# Editing a nanobody against an OmpA family protein

The target is an OmpA family protein from Aliarcobacter butzleri, possibly just one domain of it. Its binding site spans a helical surface, neighbouring strands and a loop, mixing hydrophobic and charged side chains.

Target sequence: MGYYKLPEIQLLINNILKDRKISFERKSSIPTEQSQNTIKEIAKILNENPNFKVEVAGHTDSRGEAALNKQISQDRANSVKNILVNSGVNETRIKAIGYGEEFPIAKDDENGLSEINRRVEFVIGE

Starting nanobody: EVQLVESGGGVVQPGGSLRLSCVASRIDFSSSYYAWYRQTPGNQRDWLATIDTDGSTNYADSVKGRFTVSRDNAKNTVYLQMNSLRPEDTALYYCRDGLTNYWGQGTLVTVSS

A model of the two together, with the target as the first chain:
Amino acid sequence: MGYYKLPEIQLLINNILKDRKISFERKSSIPTEQSQNTIKEIAKILNENPNFKVEVAGHTDSRGEAALNKQISQDRANSVKNILVNSGVNETRIKAIGYGEEFPIAKDDENGLSEINRRVEFVIGE
Amino acid sequence: EVQLVESGGGVVQPGGSLRLSCVASRIDFSSSYYAWYRQTPGNQRDWLATIDTDGSTNYADSVKGRFTVSRDNAKNTVYLQMNSLRPEDTALYYCRDGLTNYWGQGTLVTVSS
């Protein structure tokens, strides 16, 4: 039986990510060592609350081609999912989706770059 | 359960104004950020504006100066004030809750002469 209601677990995870953004090695789908530790902490929360499912949503800024950005974001979401699975989260609870540049939340700079838009979100559901 | 409901869409002539509302239920509204998007048939959703927990905002160039996003935490509501509307603003408008990542069902805005 999970201890948290859905709004509480979503808020907890989003607060972790606000403080410790998930980043990747340069030109890679491999999360940095610090990000791997963040993902493992999220996995612990998911394991303690087994009745929730999660979508790992990858996002990019608008630099480069949209098709490539969609593929990169998908590869990164998959890499995060693999860490969750290796940390004990049942694969059937996890959906990994790359959205590329389709859902920005801030304006990119004049070169199409945005640290805010380059993000991984964990969307909790039941 | 979390629910977002957009309203305030309608038919308006070019140059007109509309105010859209997005009401959130059963969410810690004050702790979340919200964003507005719009979509035309056959196209992906376009981002328009974001309002963060501290009230700071970001706008797409296509709407900056014409659209204003605001929030009323007492009413669990996000607003999109749309001024100087153009035919190209015709779209289905959605709000999104960033903490819960829920979407509304959308509200239709039609700008035609």
């Amino acid at each position: 039986m999970g201890y948290y209601k859905l709004p509480e677990i979503q808020l907890l995870i989003n607060n972790i990510l606000k403080d410790r953004k998930i980043s990747f090695e340069r030109k890679s789908s491999i999360p940095t060592e610090q990000s791997q530790n963040t993902i493992k902490e999220i996995a612990k929360i998911l394991n303690e609350n087994p009745n929730f499912k999660v979508e790992v949503a990858g996002h990019t800024d608008s630099r480069g081609e949209a098709a490539l950005n969609k593929q990169i974001s998908q590869d990164r979401a998959n890499s995060v999912k693999n860490i969750l699975v290796n940390s004990g989260v049942n694969e059937t609870r996890i959906k990994a989706i790359g959205y590329g540049e389709e859902f920005p939340i801030a304006k990119d700079d004049e070169n199409g770059l945005s640290e805010i838009n380059r993000r991984v979100e964990f969307v909790i559901g039941e | 359960e979390v629910q977002l409901v957009e309203s305030g869409g309608g038919v308006v002539q070019p140059g007109g104004s509309l105010r859209l509302s997005c009401v959130a239920s059963r969410i810690d509204f004050s702790s979340s950020y919200y964003a507005w998007y719009r979509q035309t048939p056959g196209n992906q959703r376009d981002w328009l504006a974001t309002i963060d927990t501290d009230g700071s905002t970001n706008y797409a160039d296509s709407v900056k100066g014409r659209f204003t996003v605001s929030r009323d935490n007492a009413k669990n509501t996000v607003y999109l004030q749309m001024n100087s509307l153009r035919p190209e603003d015709t779209a289905l408008y959605y709000c999104r809750d960033g903490l819960t990542n829920y979407w509304g069902q959308g509200t239709l805005v039609t700008v035609s002469s």

Numbering is sequential along each chain, not by an antibody scheme. All structures, and the effects of all edits, are computed rather than measured.

Initially, the nanobody's framework lies against the target's Phe103 to Lys107 loop, while CDR3 reaches the target's helix at Gln10 and strands at Glu121 and Val123. Each variant is compared with the baseline, the best design so far.

## Y59F and Y102W

These edits compromise predicted affinity. The binder's Tyr59 (CDR2) only grazes target Lys107, and its Tyr102 (CDR3) grazes target Leu6 and Ile124. The variant has no reliable pose to explain the loss.

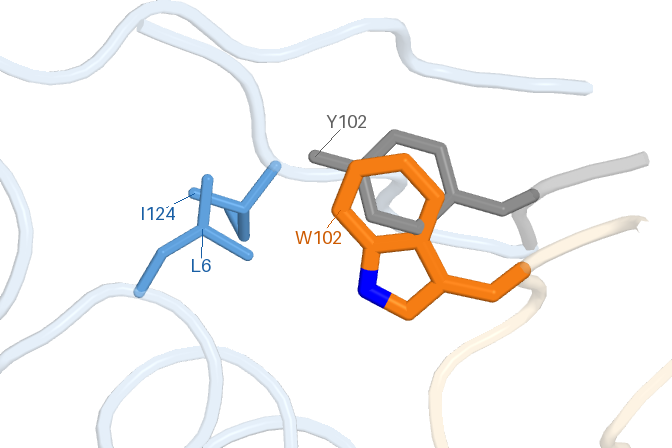
Y102W with target Leu6 and Ile124; close-ups show old side chains gray, new ones orange and target residues blue. These views use one predicted model apiece and draw its polar contacts as dashes; the text goes by what most predictions agree on, which may be fewer bonds.

## D52E

Under D52E, predicted affinity goes down. This CDR2 aspartate has no stable target contact, and the longer glutamate leaves the pose uncertain, so the cause is unclear.

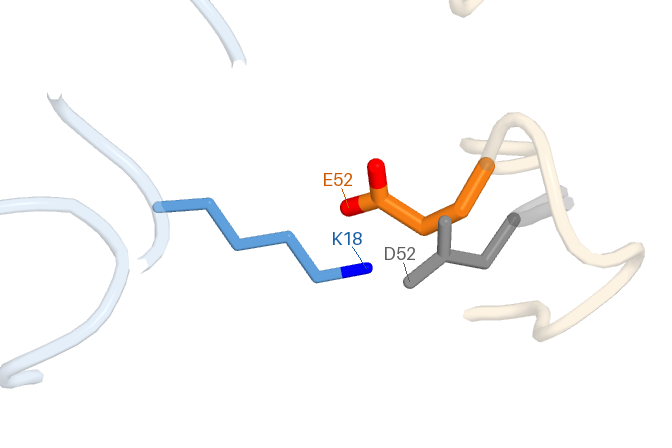
D52E with target Lys18.

## Y59L and L99Y

When these edits enter the baseline, modelled binding is weakened. The binder's Leu99 (CDR3) rests on target Leu11 and Asn14, and its backbone hydrogen-bonds to Gln10 and Asn14. Tyrosine might crowd this spot, but without a dependable pose neither edit can be blamed.

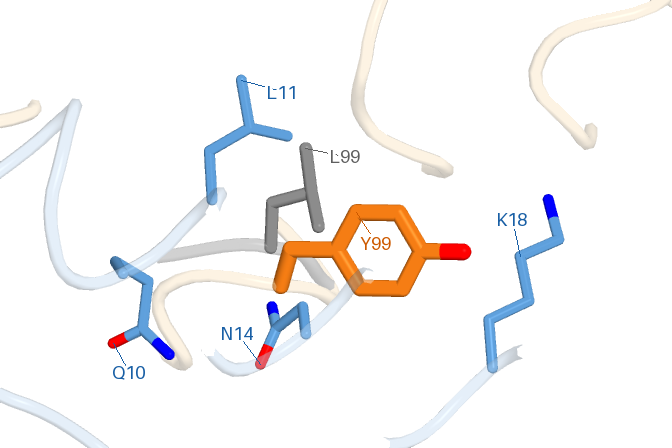
L99Y, laid onto the earlier pose, with target Gln10, Leu11, Asn14 and Lys18.

## N101T

N101T is predicted to bind better and becomes the baseline. In CDR3, asparagine lies against target Val123, whereas threonine merely brushes Glu55 and Tyr99. The benefit may be indirect: the binder's Thr50 and Arg96 gain packing on target Ile105 and Phe103, respectively, although Arg96 loses its salt bridge to Glu121.

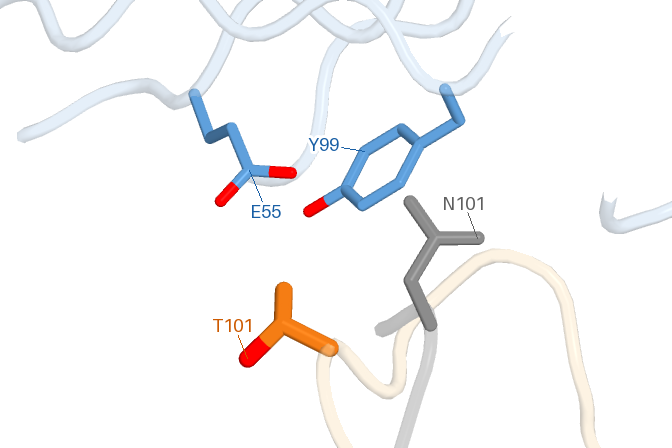
N101T with target Glu55 and Tyr99, the old binder laid onto the new pose.

## T53W and G98L

Predicted binding is diminished by this pair. In CDR2, tryptophan trades threonine's hydrogen bond to target Lys18 for one to Asn15, and covers Leu11, Asn14 and Lys18. In CDR3, leucine reaches target Ile105. However, the binder loses packing on target Pro104 and Ala106, so the added bulk may disturb its seat on the loop.

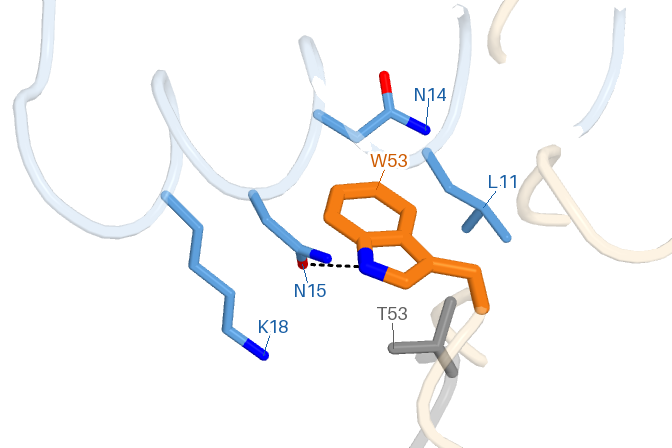
T53W with target Leu11, Asn14, Asn15 and Lys18.

## Y59F and L99H

The prediction here is essentially no change. Histidine keeps leucine's packing on target Gln10 and adds a hydrogen bond to it, while phenylalanine loses a marginal contact with target Lys107. A new hydrogen bond need not pay, since polar groups give up water to form it.

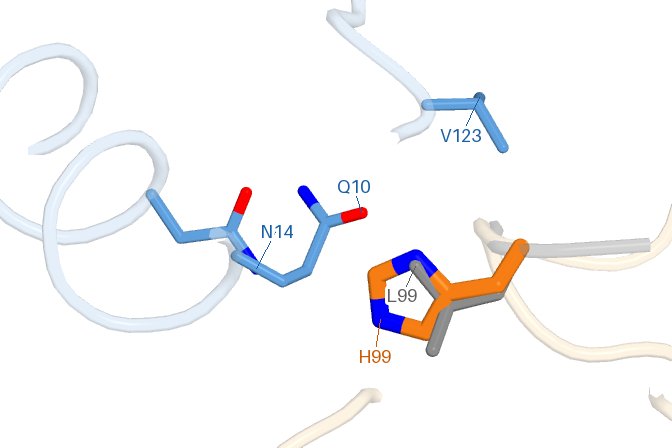
L99H with target Gln10, Asn14 and Val123.

## L99N and T101R

These edits largely spare predicted affinity. Asparagine still meets target Gln10 and adds a hydrogen bond to Asn14. Arginine forms a salt bridge with target Glu55 but also approaches the positive Lys95, which may offset the attraction.

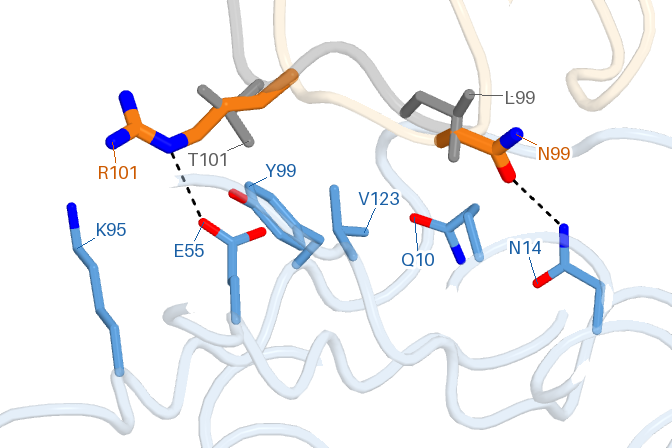
L99N and T101R with target Gln10, Asn14, Glu55, Lys95, Tyr99 and Val123.

## D28G and G98I

Under these edits, expected affinity goes down. Glycine removes the CDR1 aspartate's contact with target Pro7, while isoleucine reaches target Ile105. The pose shifts, and the binder's Tyr33 loses its hydrogen bond to target Glu121. Both bulky replacements of Gly98 accompany losses, suggesting limited room, though neither is tested alone.

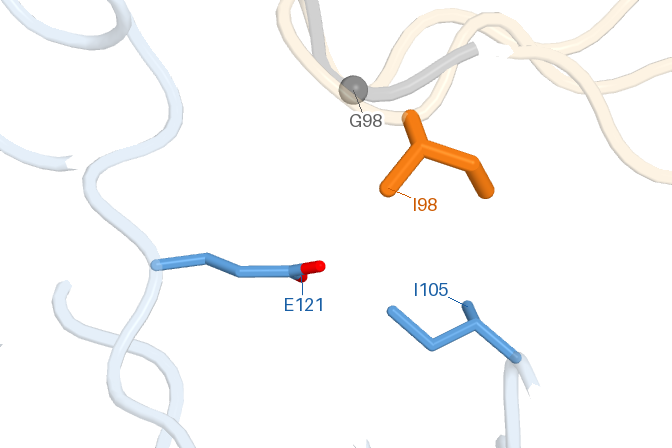
G98I with target Ile105 and Glu121, the old binder laid onto the new pose.

## D28L

With D28L in the baseline, predicted binding is essentially unchanged. Leucine settles on target Leu6 in place of aspartate's contact with Pro7, apparently an even exchange.

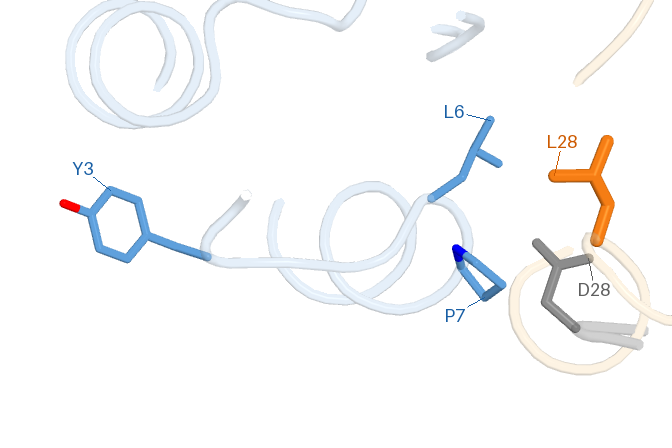
D28L with target Tyr3, Leu6 and Pro7.

## D52M and T100R

This variant is predicted to bind better and becomes the baseline. In CDR3, arginine lies against target Val123, presumably using its long aliphatic stem, where threonine had no lasting contact. Methionine gives up aspartate's faint contact with target Lys18. The contacts point toward arginine, but the pair shares the credit.

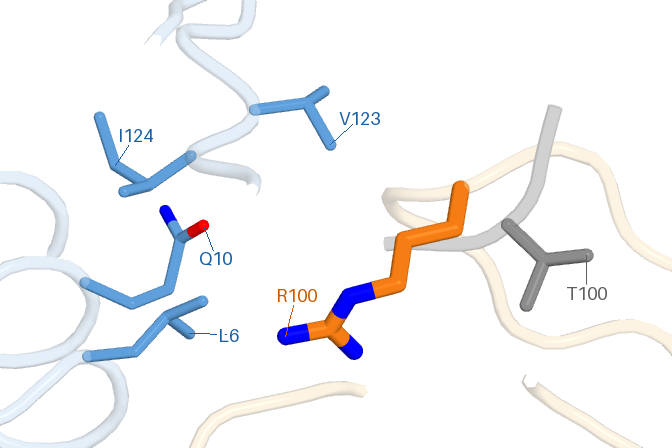
T100R with target Leu6, Gln10, Val123 and Ile124.

## R96S and R100W

Modelled binding is diminished by these CDR3 edits. Serine removes an unfavourable approach to target Arg119, but also arginine's packing on Phe103. Tryptophan only skims target Val123, and the pose shifts. The lost packing may outweigh the relief from repulsion.

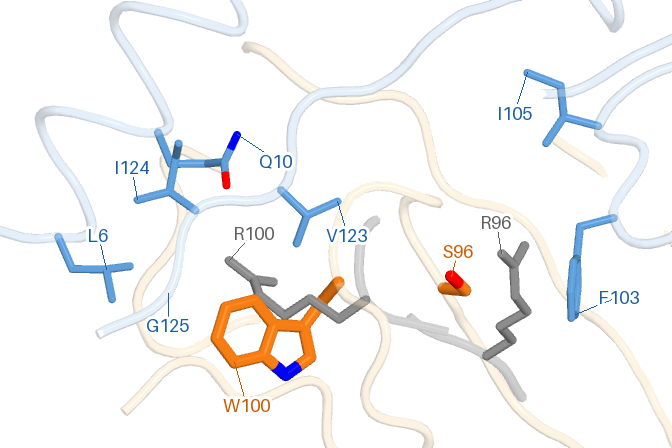
R96S and R100W with target Leu6, Gln10, Phe103, Ile105, Val123 and Ile124.

## D28I and T101R

The prediction is a gain, and both edits are carried forward. Isoleucine leaves target Pro7 and just brushes Leu6. Arginine keeps threonine's current packing on target Tyr99 and Phe103, adding a salt bridge to Glu55 and a hydrogen bond to Tyr99. Unlike earlier, no close approach to target Lys95 appears, which may help, although the accompanying edits also differ.

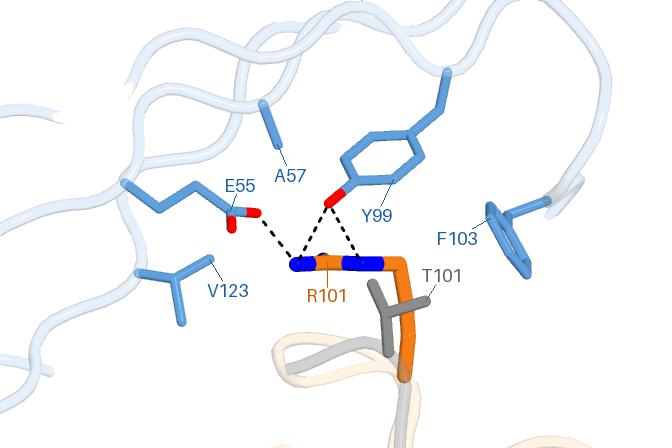
T101R with target Glu55, Ala57, Tyr99, Phe103 and Val123.

## S31M and R96N

These edits compromise predicted affinity. The binder's Ser31 (CDR1) nestles against target Pro7, Gln10 and Leu11, with a backbone hydrogen bond to Asn14; methionine retains only Leu11. Asparagine scarcely reaches target Phe103, and the salt bridge from binder Asp54 to target Lys18 disappears. Either edit could be responsible.

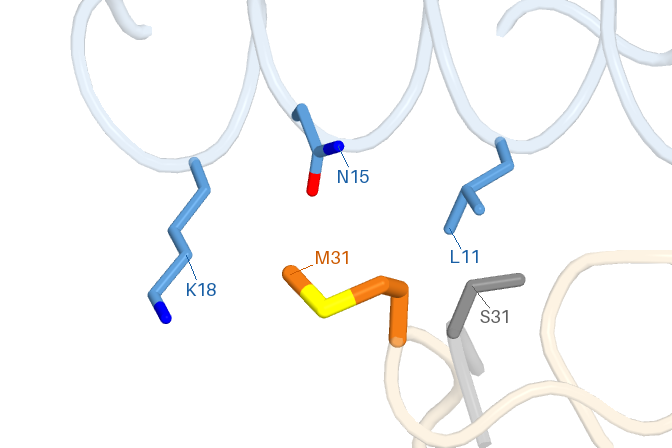
S31M with target Leu11, Asn15 and Lys18, the old binder laid onto the new pose.

## S30I and R101Y

Under these edits, predicted affinity goes up, giving a new baseline. Tyrosine gives up the salt bridge but lies against target Glu55, Ala57, His59, Tyr99, Phe103 and Val123, and hydrogen-bonds to Glu121. A flat ring with a polar tip seems suited to this mixed surface. The binder's Tyr37 and Trp47 also gain hydrogen bonds to the target loop's backbone. Isoleucine in CDR1, like the serine before it, hardly touches the helix, so tyrosine is the likelier contributor.

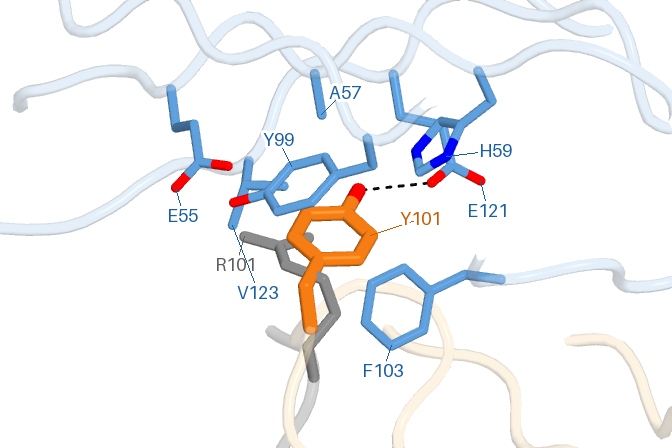
R101Y with target Glu55, Ala57, His59, Tyr99, Phe103, Glu121 and Val123.

## R100L

When R100L enters the baseline, predicted binding is greatly weakened. Arginine now only grazes target Val123 and Ile124; leucine makes no stable contact, and binder Leu99 loses its packing on target Glu121. These small changes do not explain so large a loss, but this lone edit shows that arginine matters here.

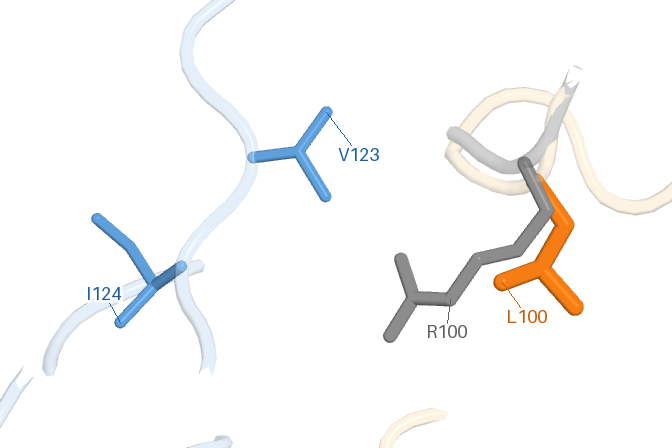
R100L with target Val123 and Ile124.

## R96G and Y102L

This variant is predicted to bind far worse. Glycine removes arginine's packing on target Phe103, and leucine loses tyrosine's light touch on the same ring. Binder Tyr37 and Trp47 also lose loop contacts. Glycine's flexibility may loosen CDR3, though the edits cannot be separated.

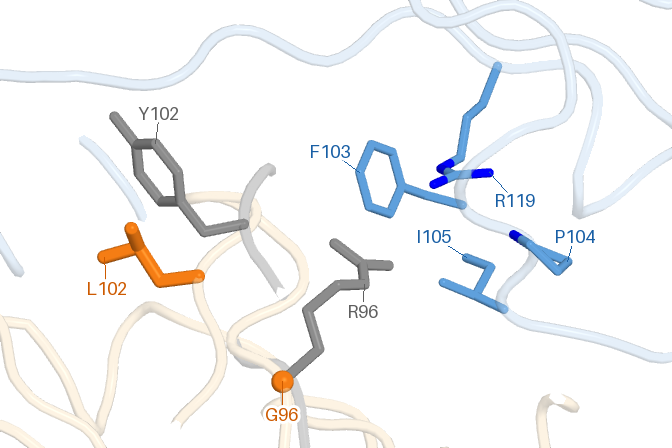
R96G and Y102L with target Phe103, Pro104, Ile105 and Arg119.

## L99F and Y101R

Expected binding is diminished by these edits. Phenylalanine keeps leucine's contacts with target Gln10, Glu121 and Val123 and adds Asn14. Arginine restores the salt bridge to target Glu55 but abandons Ala57, His59, Glu121 and Val123. The framework again loses hydrogen bonds to the loop.

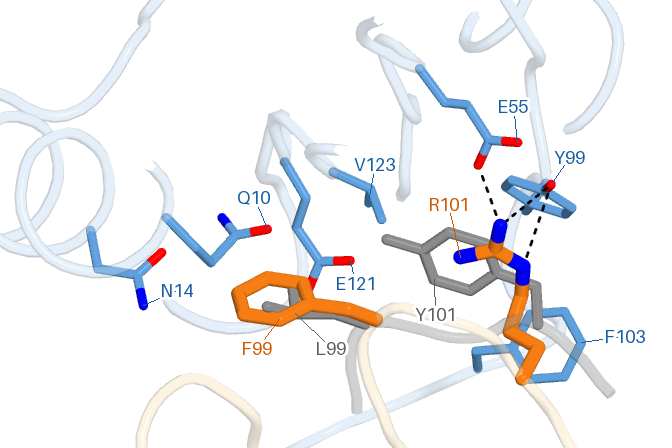
L99F and Y101R with target Gln10, Asn14, Glu55, Tyr99, Phe103, Glu121 and Val123.

## S31A and Y101R

The prediction for this pair is a loss. Alanine preserves serine's helix contacts, including the backbone hydrogen bond. Arginine again covers less than tyrosine, now missing target Phe103 too, and the same framework hydrogen bonds disappear. The repetition suggests that the salt bridge cannot replace the ring's broad packing.

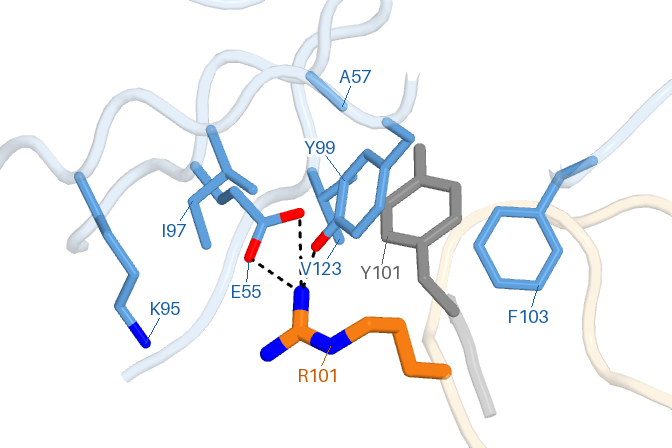
Y101R with target Glu55, Ala57, Lys95, Ile97, Tyr99, Phe103 and Val123.

## What this target wants

The best design carries D28I, S30I, D52M, T100R and N101Y. It is predicted to bind far better than the start, with a confidently modelled interface.

Final sequence: EVQLVESGGGVVQPGGSLRLSCVASRIIFISSYYAWYRQTPGNQRDWLATIMTDGSTNYADSVKGRFTVSRDNAKNTVYLQMNSLRPEDTALYYCRDGLRYYWGQGTLVTVSS

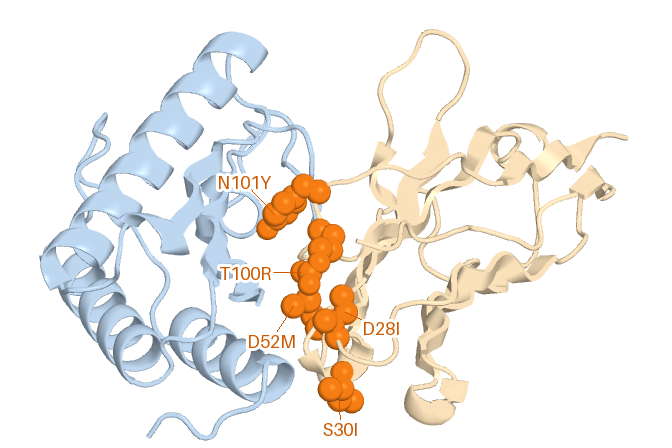
The final complex, with the target pale blue, the binder pale orange and changed side chains as orange spheres.

The predictions favor tyrosine at binder position 101, covering the target's strands and hydrogen-bonding to Glu121. They favor arginine at 100, despite its sparse contacts, and at 96, against target Phe103, although Arg96 is only ever replaced alongside another edit. A small residue at 31 fits the target's helix, while 99 appears to tolerate leucine, histidine or asparagine.

The rest of the modelled interface rests on unedited residues. Binder Tyr33, Tyr37, Trp47, Thr50 and Trp103 hold the target's loop through aromatic packing and hydrogen bonds, while Asp54 and Asp61 pair with target Lys18 and Lys107, respectively.

The predictions disfavor leucine at 100 and, less certainly, short side chains at 96, bulk at 31, 53 or 98, and trading Tyr101 for a salt bridge.